User: I have a nanobody modelled against a RidA family protein, and I want to know how it sits before changing anything.
Target, RidA family protein: MSINRRRQIMAEATYMNPSGIADPSPSGFTAVVKAGNTVYIAGMVAQDENGNVVGAGDAEAQTRQIWHNIGVAVAAAGGSLADIVKTTTYVTGIEHGAAVRKVRGELFPSNPPTSTLLVVSELANPAYVVEIESIAVVG
Starting nanobody: DVQLQASGGGSVQAGGSLRLSCVASQNLDSFVDVGWYRQVPGSQRERVALIFSRLTIYAGSVEGRFTISRDNAKNSIYLQMNNLKPEDSAVYYCRALSVSQYWGQGTQVTVSS

In silico complex, binder last:
Amino acid sequence: MSINRRRQIMAEATYMNPSGIADPSPSGFTAVVKAGNTVYIAGMVAQDENGNVVGAGDAEAQTRQIWHNIGVAVAAAGGSLADIVKTTTYVTGIEHGAAVRKVRGELFPSNPPTSTLLVVSELANPAYVVEIESIAVVG
Amino acid sequence: DVQLQASGGGSVQAGGSLRLSCVASQNLDSFVDVGWYRQVPGSQRERVALIFSRLTIYAGSVEGRFTISRDNAKNSIYLQMNNLKPEDSAVYYCRALSVSQYWGQGTQVTVSS
């Protein structure tokens, strides 16, 4: 019986913190991880590339900034918004859902990604009312 | 390499208007975003406006007064600045983002009260 029957498949992942979005490394996580053709994008909040809050309490302004951050992230992995296949959206009140849907409709007139929308009690900073995590398939 | 040529700065009285222009050396769709930043001496460059995909994004302090637009046929990005205030006085820079950041030369906007 050959010892080679027991093969381990080792996933190789590329870790990226691209310029153009805030650097999460002081907070102990990575913005973008590509494993094979799958790109895992950290939950994005409405911060600019310097870490400043954009549109405090304003769900539409925040959602626009979040998608910019996701776009920069997926571009670092060699993709585009068209490669986003899955999103999970966290809002601090159901009233923010309309802004989330509006911005998604502007970005994806056809073939929008899958979507889950959840109401949570709070996000990591009370200035944020929207957070979006996403997955892309590139390749 | 990418070159950006900005123009349109000048002096204007409060309540006036200016239009900034920036011409890129390549097609605007080759960038993740294009936009305008501004800087007052001693401060970081502050984002003013971006175009990203089908979205426009504005700093809260300029929303409703400034309009970013583009003309892909001319590889050009514009910033129409209306109802200018003294606090809008700064050096304005166009920027294009891809794998790297590319900056135009600054153009001074001075708004007198």
């Amino acid at each position: 019986m050959s010892i080679n029957r027991r093969r381990q498949i080792m996933a190789e992942a590329t870790y990226m913190n691209p310029s153009g979005i805030a650097d999460p490394s002081p907070s102990g996580f990575t913005a973008v991880v590509k494993a094979g053709n799958t790109v895992y994008i950290a939950g994005m909040v409405a911060q600019d590339e310097n870490g400043n809050v954009v549109g405090a309490g304003d769900a539409e302004a925040q959602t626009r900034q979040i998608w910019h951050n996701i776009g920069v992230a997926v571009a670092a992995a060699g993709g585009s918004l068209a490669d986003i296949v899955k999103t999970t959206t966290y809002v601090t009140g159901i009233e923010h859902g309309a802004a989330v849907r509006k911005v998604r409709g502007e970005l994806f007139p056809s073939n929008p990604p899958t979507s889950t929308l959840l109401v949570v009690s709070e996000l990591a900073n009370p200035a944020y009312v929207v957070e979006i995590e996403s997955i892309a398939v590139v390749g | 390499d990418v070159q950006l040529q900005a123009s349109g700065g000048g002096s204007v009285q409060a309540g006036g208007s200016l239009r900034l222009s920036c011409v890129a050396s390549q097609n605007l769709d080759s960038f993740v975003d294009v936009g305008w930043y501004r800087q007052v001496p001693g401060s970081q460059r502050e984002r003013v406006a971006l175009i990203f995909s089908r979205l426009t994004i504005y700093a809260g302090s300029v929303e409703g007064r400034f309009t970013i637009s583009r003309d892909n046929a001319k590889n050009s990005i514009y910033l129409q600045m209306n109802n200018l205030k003294p606090e809008d006085s700064a050096v304005y820079y166009c920027r294009a983002l891809s794998v790297s950041q590319y900056w135009g030369q600054g153009t001074q906007v001075t708004v007198s009260s």

Reply: Residues are numbered sequentially along each chain, not by an antibody scheme. The structures here are models, and whatever gets called a binding effect is a computed forecast, not a laboratory result. In the model, the nanobody's CDR2 does much of the work against helical parts of the target. Binder F52 lies against target W67, H68, G71 and L81, while L55 reaches R64, V103 and L107. L50 touches H68, I57 touches R64 and H68, and R54 rests on L107 and P109. From CDR1, V32 meets V72 and D33 hydrogen-bonds to H68. In CDR3, R95 forms a salt bridge with E49 and L97 sits against G20 and V72. Framework residues Y37 and R47 add hydrogen bonds to E49 and Q65. This design is the first template; a candidate replaces it only if it ranks higher.

User: Start in CDR3. What does S100N do?

Reply: Predicted affinity is essentially unchanged, so the template stays as it is. S100 has no steady contact with the target, and neither does N100. The model does lose the Y37 hydrogen bond to E49 and the contact between L55 and R64, but neither loss shifts the ranking noticeably. The likely reason for the flat result is that this side chain swaps one polar group for another away from the target.

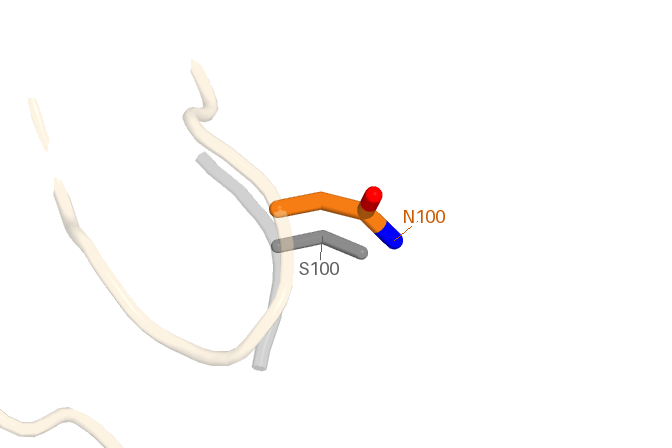
Close-up of S100N, old side chain in gray and new one in orange, with no target residue (blue in these views) close enough to be drawn. Each close-up shows one of several predicted models, with close polar atoms joined by dashes; a bond that most other predictions lack is treated as absent in the text.

User: Now CDR2, with two mutations together: F52N+L55S. F52 faces W67, H68, G71 and L81, and L55 faces R64, V103 and L107.

Reply: This candidate ranks lower than the template in the predictions, and it is dropped. The model no longer settles on a trustworthy placement, so no new contacts can be read for N52 or S55. A plausible reason is that two greasy side chains give way to smaller polar ones opposite L81, V103 and L107, which offer little to a polar group. The pair can't say which mutation matters more.

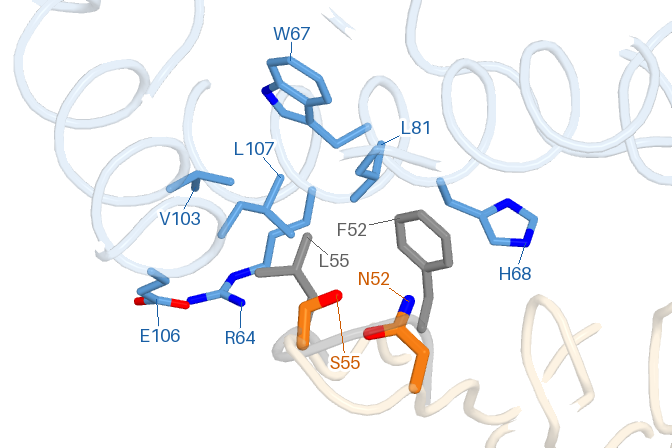
Close-up of F52N+L55S laid onto the earlier design's pose, with target residues R64, W67, H68, L81, V103, E106 and L107.

User: What about L50N alone? L50 is the CDR2 leucine against H68.

Reply: Computed binding goes down sharply, and the template keeps L50. The modelled placement becomes unreliable, so whatever N50 does near H68 can't be read. The contacts don't explain why the drop is so large. The safe reading is narrow: asparagine is predicted to be a poor choice here with the rest of this template unchanged.

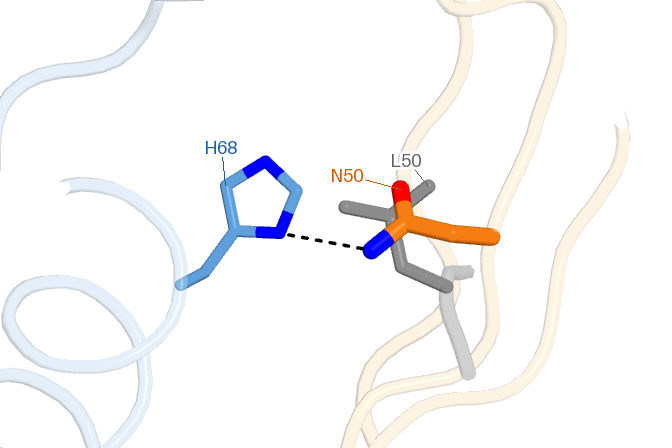
Close-up of L50N beside target residue H68.

User: Try larger aromatic groups: V32Y+L55W. V32 touches V72 from CDR1, and L55 sits among R64, V103 and L107.

Reply: The modelled interface deteriorates badly, and neither mutation is kept. No dependable pose emerges for Y32 or W55. Both replacements are much bulkier than the originals, so crowding is a reasonable inference, though the model doesn't show it directly. Because the mutations came together, the damage can't be assigned to one of them.

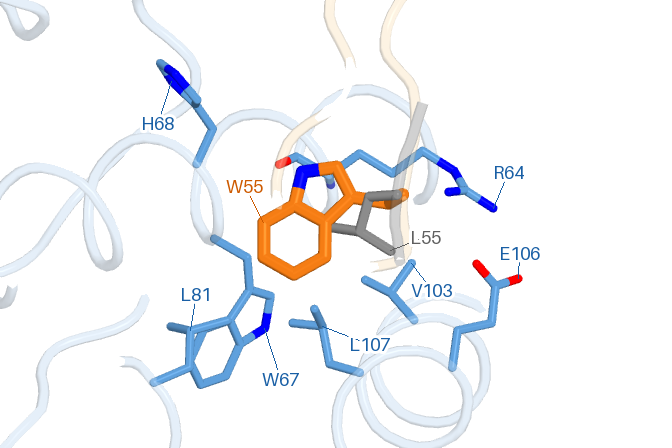
Close-up of L55W, one of the two mutations in V32Y+L55W, laid onto the earlier design's pose, with target residues R64, W67, H68, L81, V103, E106 and L107.

User: D33 hydrogen-bonds to H68 from CDR1. Does D33E keep that going?

Reply: It is expected to hurt, and by a wide margin, so D33 stays. Glutamate carries the same negative charge, but the model loses its confident placement and shows no dependable replacement for the H68 bond. Since charge is conserved and length is not, the longer side chain is the likelier problem.

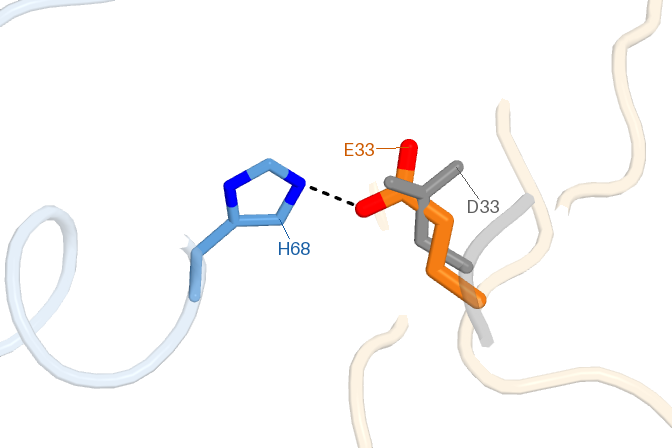
Close-up of D33E beside target residue H68.

User: Back to position 50, this time with a greasy replacement: L50V.

Reply: Predicted affinity falls, though less steeply than with L50N, and the template is unchanged. Again there is no reliable pose from which to read V50's contacts. Valine is greasy like leucine but shorter, so it may simply reach H68 less well.

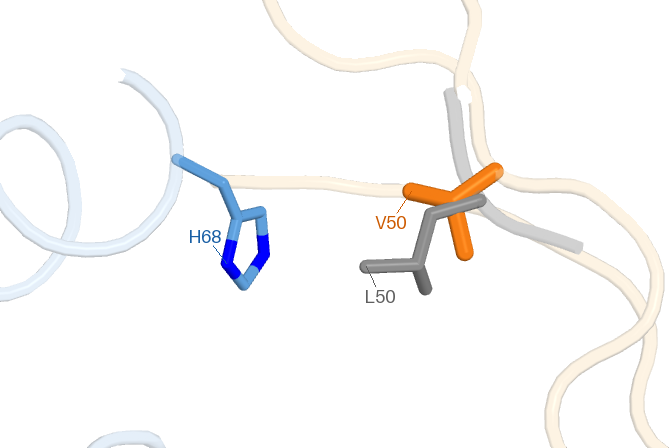
Close-up of L50V beside target residue H68.

User: In CDR3, Q101 only grazes S19 and E49. What happens with Q101S?

Reply: The candidate ranks higher in the predictions and becomes the new template, so S101 is carried forward. S101 makes no steady contact with the target at all. The gain therefore doesn't come from a new bond. One possibility is that glutamine's long polar side chain was gaining little from its marginal position, so that trimming it costs nothing.

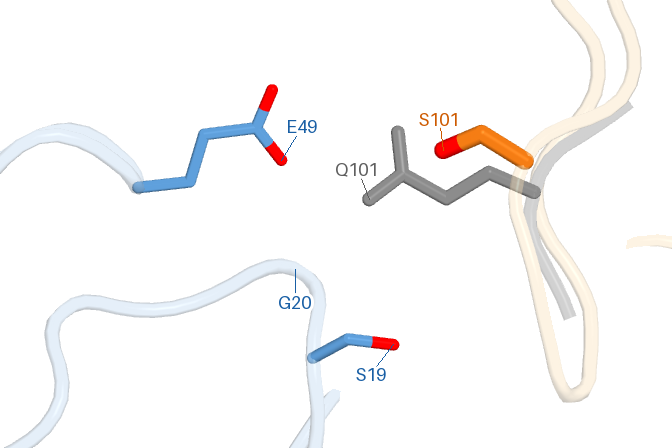
Close-up of Q101S with target residues S19, G20 and E49.

User: With S101 in place, what does D33T do at the H68 contact?

Reply: Computed binding goes down, and D33 remains in the template. On paper T33 looks adequate: it keeps the hydrogen bond to H68 and also lies against that residue. The listed contacts don't explain the loss, which is a useful warning that keeping a hydrogen bond does not guarantee a better prediction.

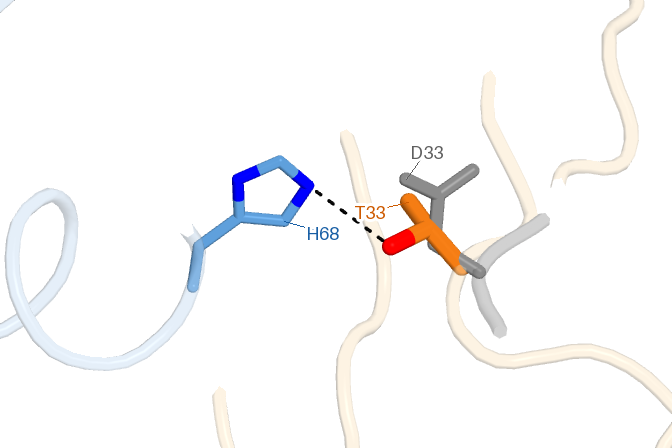
Close-up of D33T beside target residue H68.

User: Next is D33S+F52L, changing CDR1 and CDR2 together. D33 bonds to H68, and F52 covers W67, H68, G71 and L81.

Reply: The modelled interface improves, and both mutations join S101 in the template. S33 keeps the hydrogen bond to H68. L52 still covers W67, H68 and L81, giving up only G71. Elsewhere V32 now touches G71, L55 touches E106, and the backbone of T56 hydrogen-bonds to R64. Leucine plausibly works because it stays greasy while taking less room than phenylalanine, but the pair doesn't reveal how the benefit is shared.

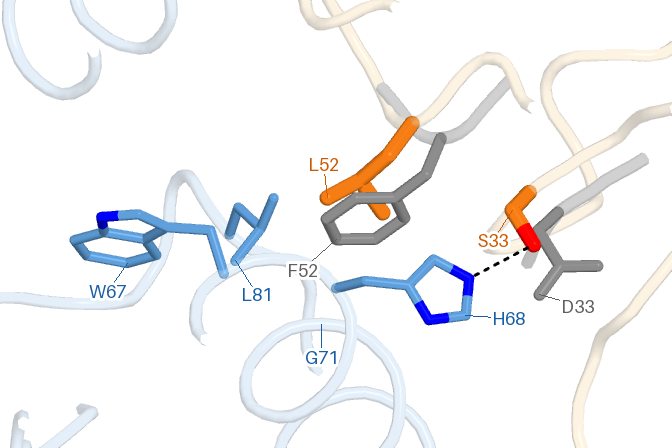
Close-up of D33S+F52L with target residues W67, H68, G71 and L81.

User: Two CDR2 neighbours now: S53N+R54K. S53 only skims L81 and L107, and R54 rests on P109.

Reply: This one ranks far lower by prediction, and the template keeps S53 and R54. The pose is no longer dependable, so the new side chains' contacts are unknown. Lysine preserves the positive charge at position 54, which suggests that charge alone is not enough to rescue the pair. Whether N53 or K54 does the harm stays open.

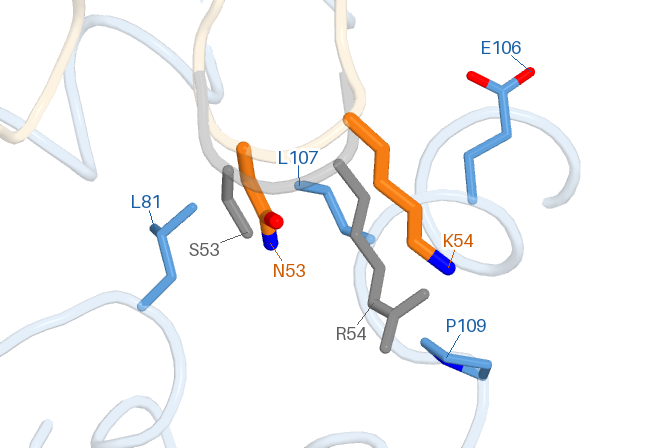
Close-up of S53N+R54K with target residues L81, E106, L107 and P109.

User: And L52D+S53R? L52 now covers W67, H68 and L81.

Reply: Predicted affinity falls heavily, and both mutations are rejected. Neither D52 nor R53 has a placement worth trusting. The plainest inference is that a charged aspartate is a poor substitute for leucine beside W67 and L81, although R53 could contribute to the loss as well.

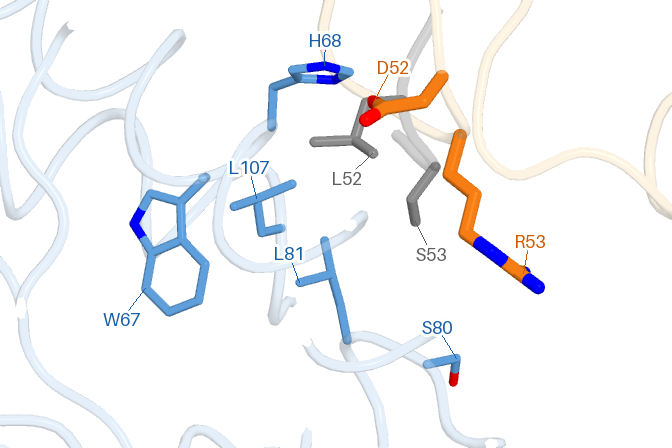
Close-up of L52D+S53R with target residues W67, H68, S80, L81 and L107.

User: Now L50D+R95E. That puts an acid against H68 and reverses the charge of the residue that pairs with E49.

Reply: It ranks higher in the predictions, so D50 and E95 enter the template. D50 both hydrogen-bonds to H68 and touches it, where L50 only touched it. E95 loses the salt bridge to E49 and has no steady contact, as expected for two negative charges. S33 also loses its bond to H68. V32 shifts from G71 to A75, L52 trades W67 for G71, and L55 gains R64. The new polar contact at H68 may outweigh the lost salt bridge, but the two mutations were not separated.

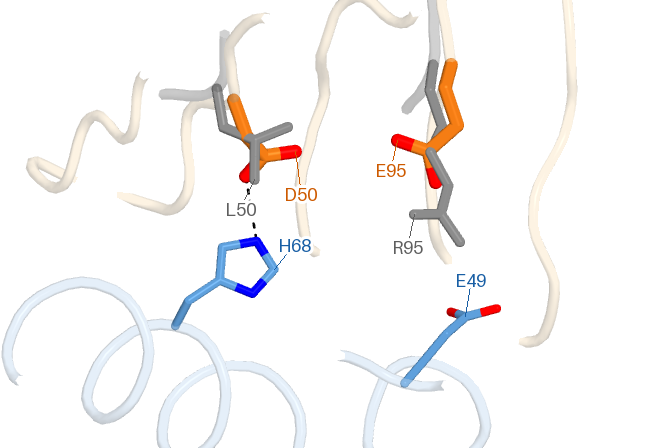
Close-up of L50D+R95E with target residues E49 and H68.

User: On that template, what does L52I+R54H do? L52 touches H68, G71, V72 and L81, while R54 lies against L107 and P109.

Reply: It is expected to hurt considerably, and L52 and R54 stay. I52 keeps H68 and G71 but loses V72 and L81, and H54 makes only marginal contact with E106 and L107. D50 also drops its contact with H68, and L55 loses W67 and H68 while picking up V103. Isoleucine is as greasy as leucine but shaped differently, so shape may matter at 52; the shorter H54 may also give up reach.

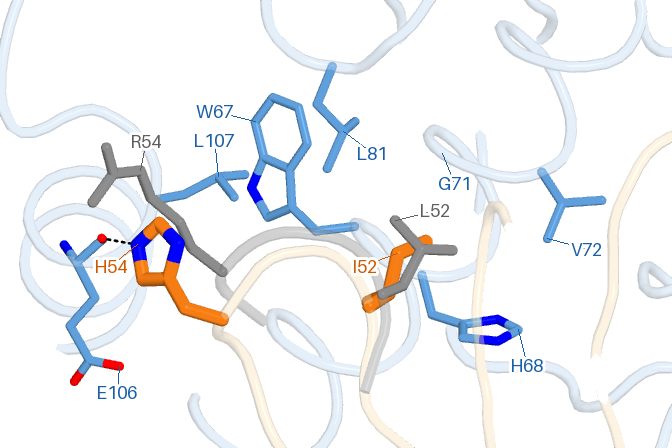
Close-up of L52I+R54H with target residues W67, H68, G71, V72, L81, E106 and L107.

User: What about E95R+V99A in CDR3? E95 is idle, and V99 uses its backbone to hydrogen-bond to S19.

Reply: Computed binding goes up, and R95 and A99 are carried forward. R95 restores the salt bridge with E49, an opposite-charge pairing that plausibly helps. A99 keeps the bond to S19, which fits, since the backbone makes it and not the side chain. The pairing at E49 is the visible gain, yet a contribution from A99 can't be excluded.

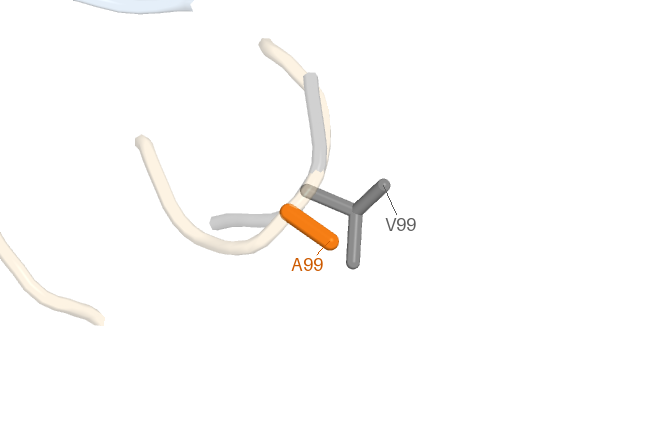
Close-up of V99A, one of the two mutations in E95R+V99A, with no target residue close enough to be drawn.

User: Then D50Q+L97P: D50 bonds to H68, and L97 sits against G20 and V72.

Reply: The candidate ranks much lower by prediction, leaving D50 and L97 in the template. Q50 actually retains both the hydrogen bond and the contact with H68. P97, however, leaves G20 and V72 for E49, and A99's backbone bond to S19 disappears, with only a new I57 contact to Q65 in return. Proline's rigid ring may disturb the loop, though the paired change leaves Q50's share unknown.

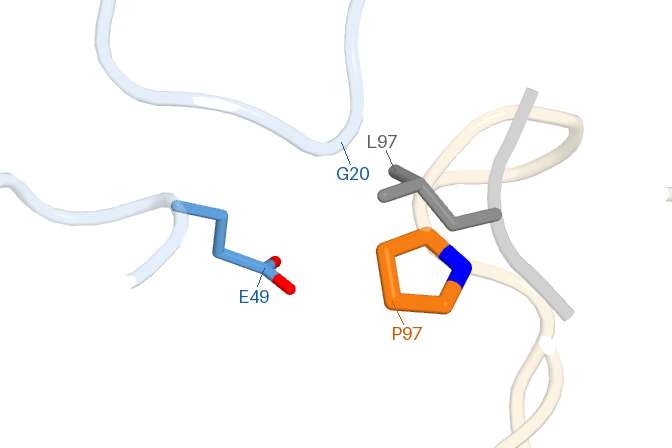
Close-up of L97P, one of the two mutations in D50Q+L97P, with the old binder laid onto the new pose and target residues G20 and E49.

User: And D50N+L97I, at the same two positions?

Reply: Predicted affinity rises, and both mutations enter the template. N50 still touches H68 but no longer hydrogen-bonds to it; S33 recovers that bond and adds a contact of its own. I97 keeps V72 and gives up G20. V32 swaps V72 for G71, L52 loses G71, and R54 loses L107. Isoleucine remains greasy against V72, which may help preserve that contact, but the gain belongs to the pair.

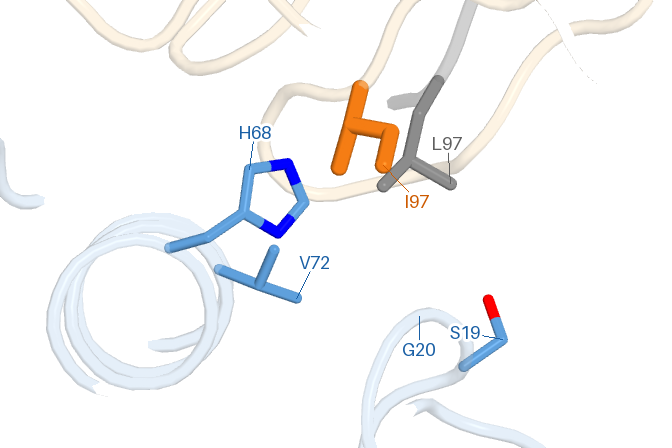
Close-up of L97I, one of the two mutations in D50N+L97I, with target residues S19, G20, H68 and V72.

User: So where does the template end up?

Reply: This last template is the best overall, and it is predicted to bind far better than the starting design. Relative to the start it carries D33S, L50N, F52L, L97I, V99A and Q101S, with R95 back in its original form.
Best design: DVQLQASGGGSVQAGGSLRLSCVASQNLDSFVSVGWYRQVPGSQRERVANILSRLTIYAGSVEGRFTISRDNAKNSIYLQMNNLKPEDSAVYYCRAISASSYWGQGTQVTVSS

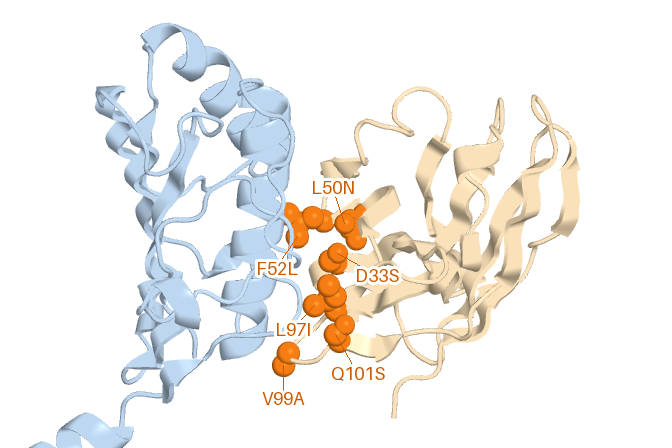
The whole complex, target in pale blue and binder in pale orange, with the side chains that differ from the start as orange spheres.

User: What does this target want from a binder, then?

Reply: The predictions favor a greasy CDR2 core framed by a few polar contacts. Leucine suits position 52, against W67, H68 and L81: asparagine, aspartate and isoleucine all appear in losing pairs there. L55, facing V103, E106 and L107, is also best left alone, since serine and tryptophan both came in candidates that rank lower. R54 hydrogen-bonds to the backbone of E106 and lies against P109; lysine and histidine each featured in steep predicted losses, again in pairs. S53 is a poor place to experiment, on similarly shared evidence.

Around H68, a small serine at 33 fits the best design, while glutamate and threonine lose to aspartate in single swaps. Position 50 depends on its surroundings: asparagine fails in the starting design yet belongs to the best one, so judge it only alongside its neighbours. In CDR3, keep R95 for its salt bridge with E49, although one improved template managed without it. Keep a greasy leucine or isoleucine at 97 near V72, and be wary of proline. V32 can stay small and greasy, next to G71 and A75. At 101 a short serine is favored over glutamine, and at 100 the choice between serine and asparagine hardly matters. All of this is what the models favor; whether any of these designs truly binds is unknown.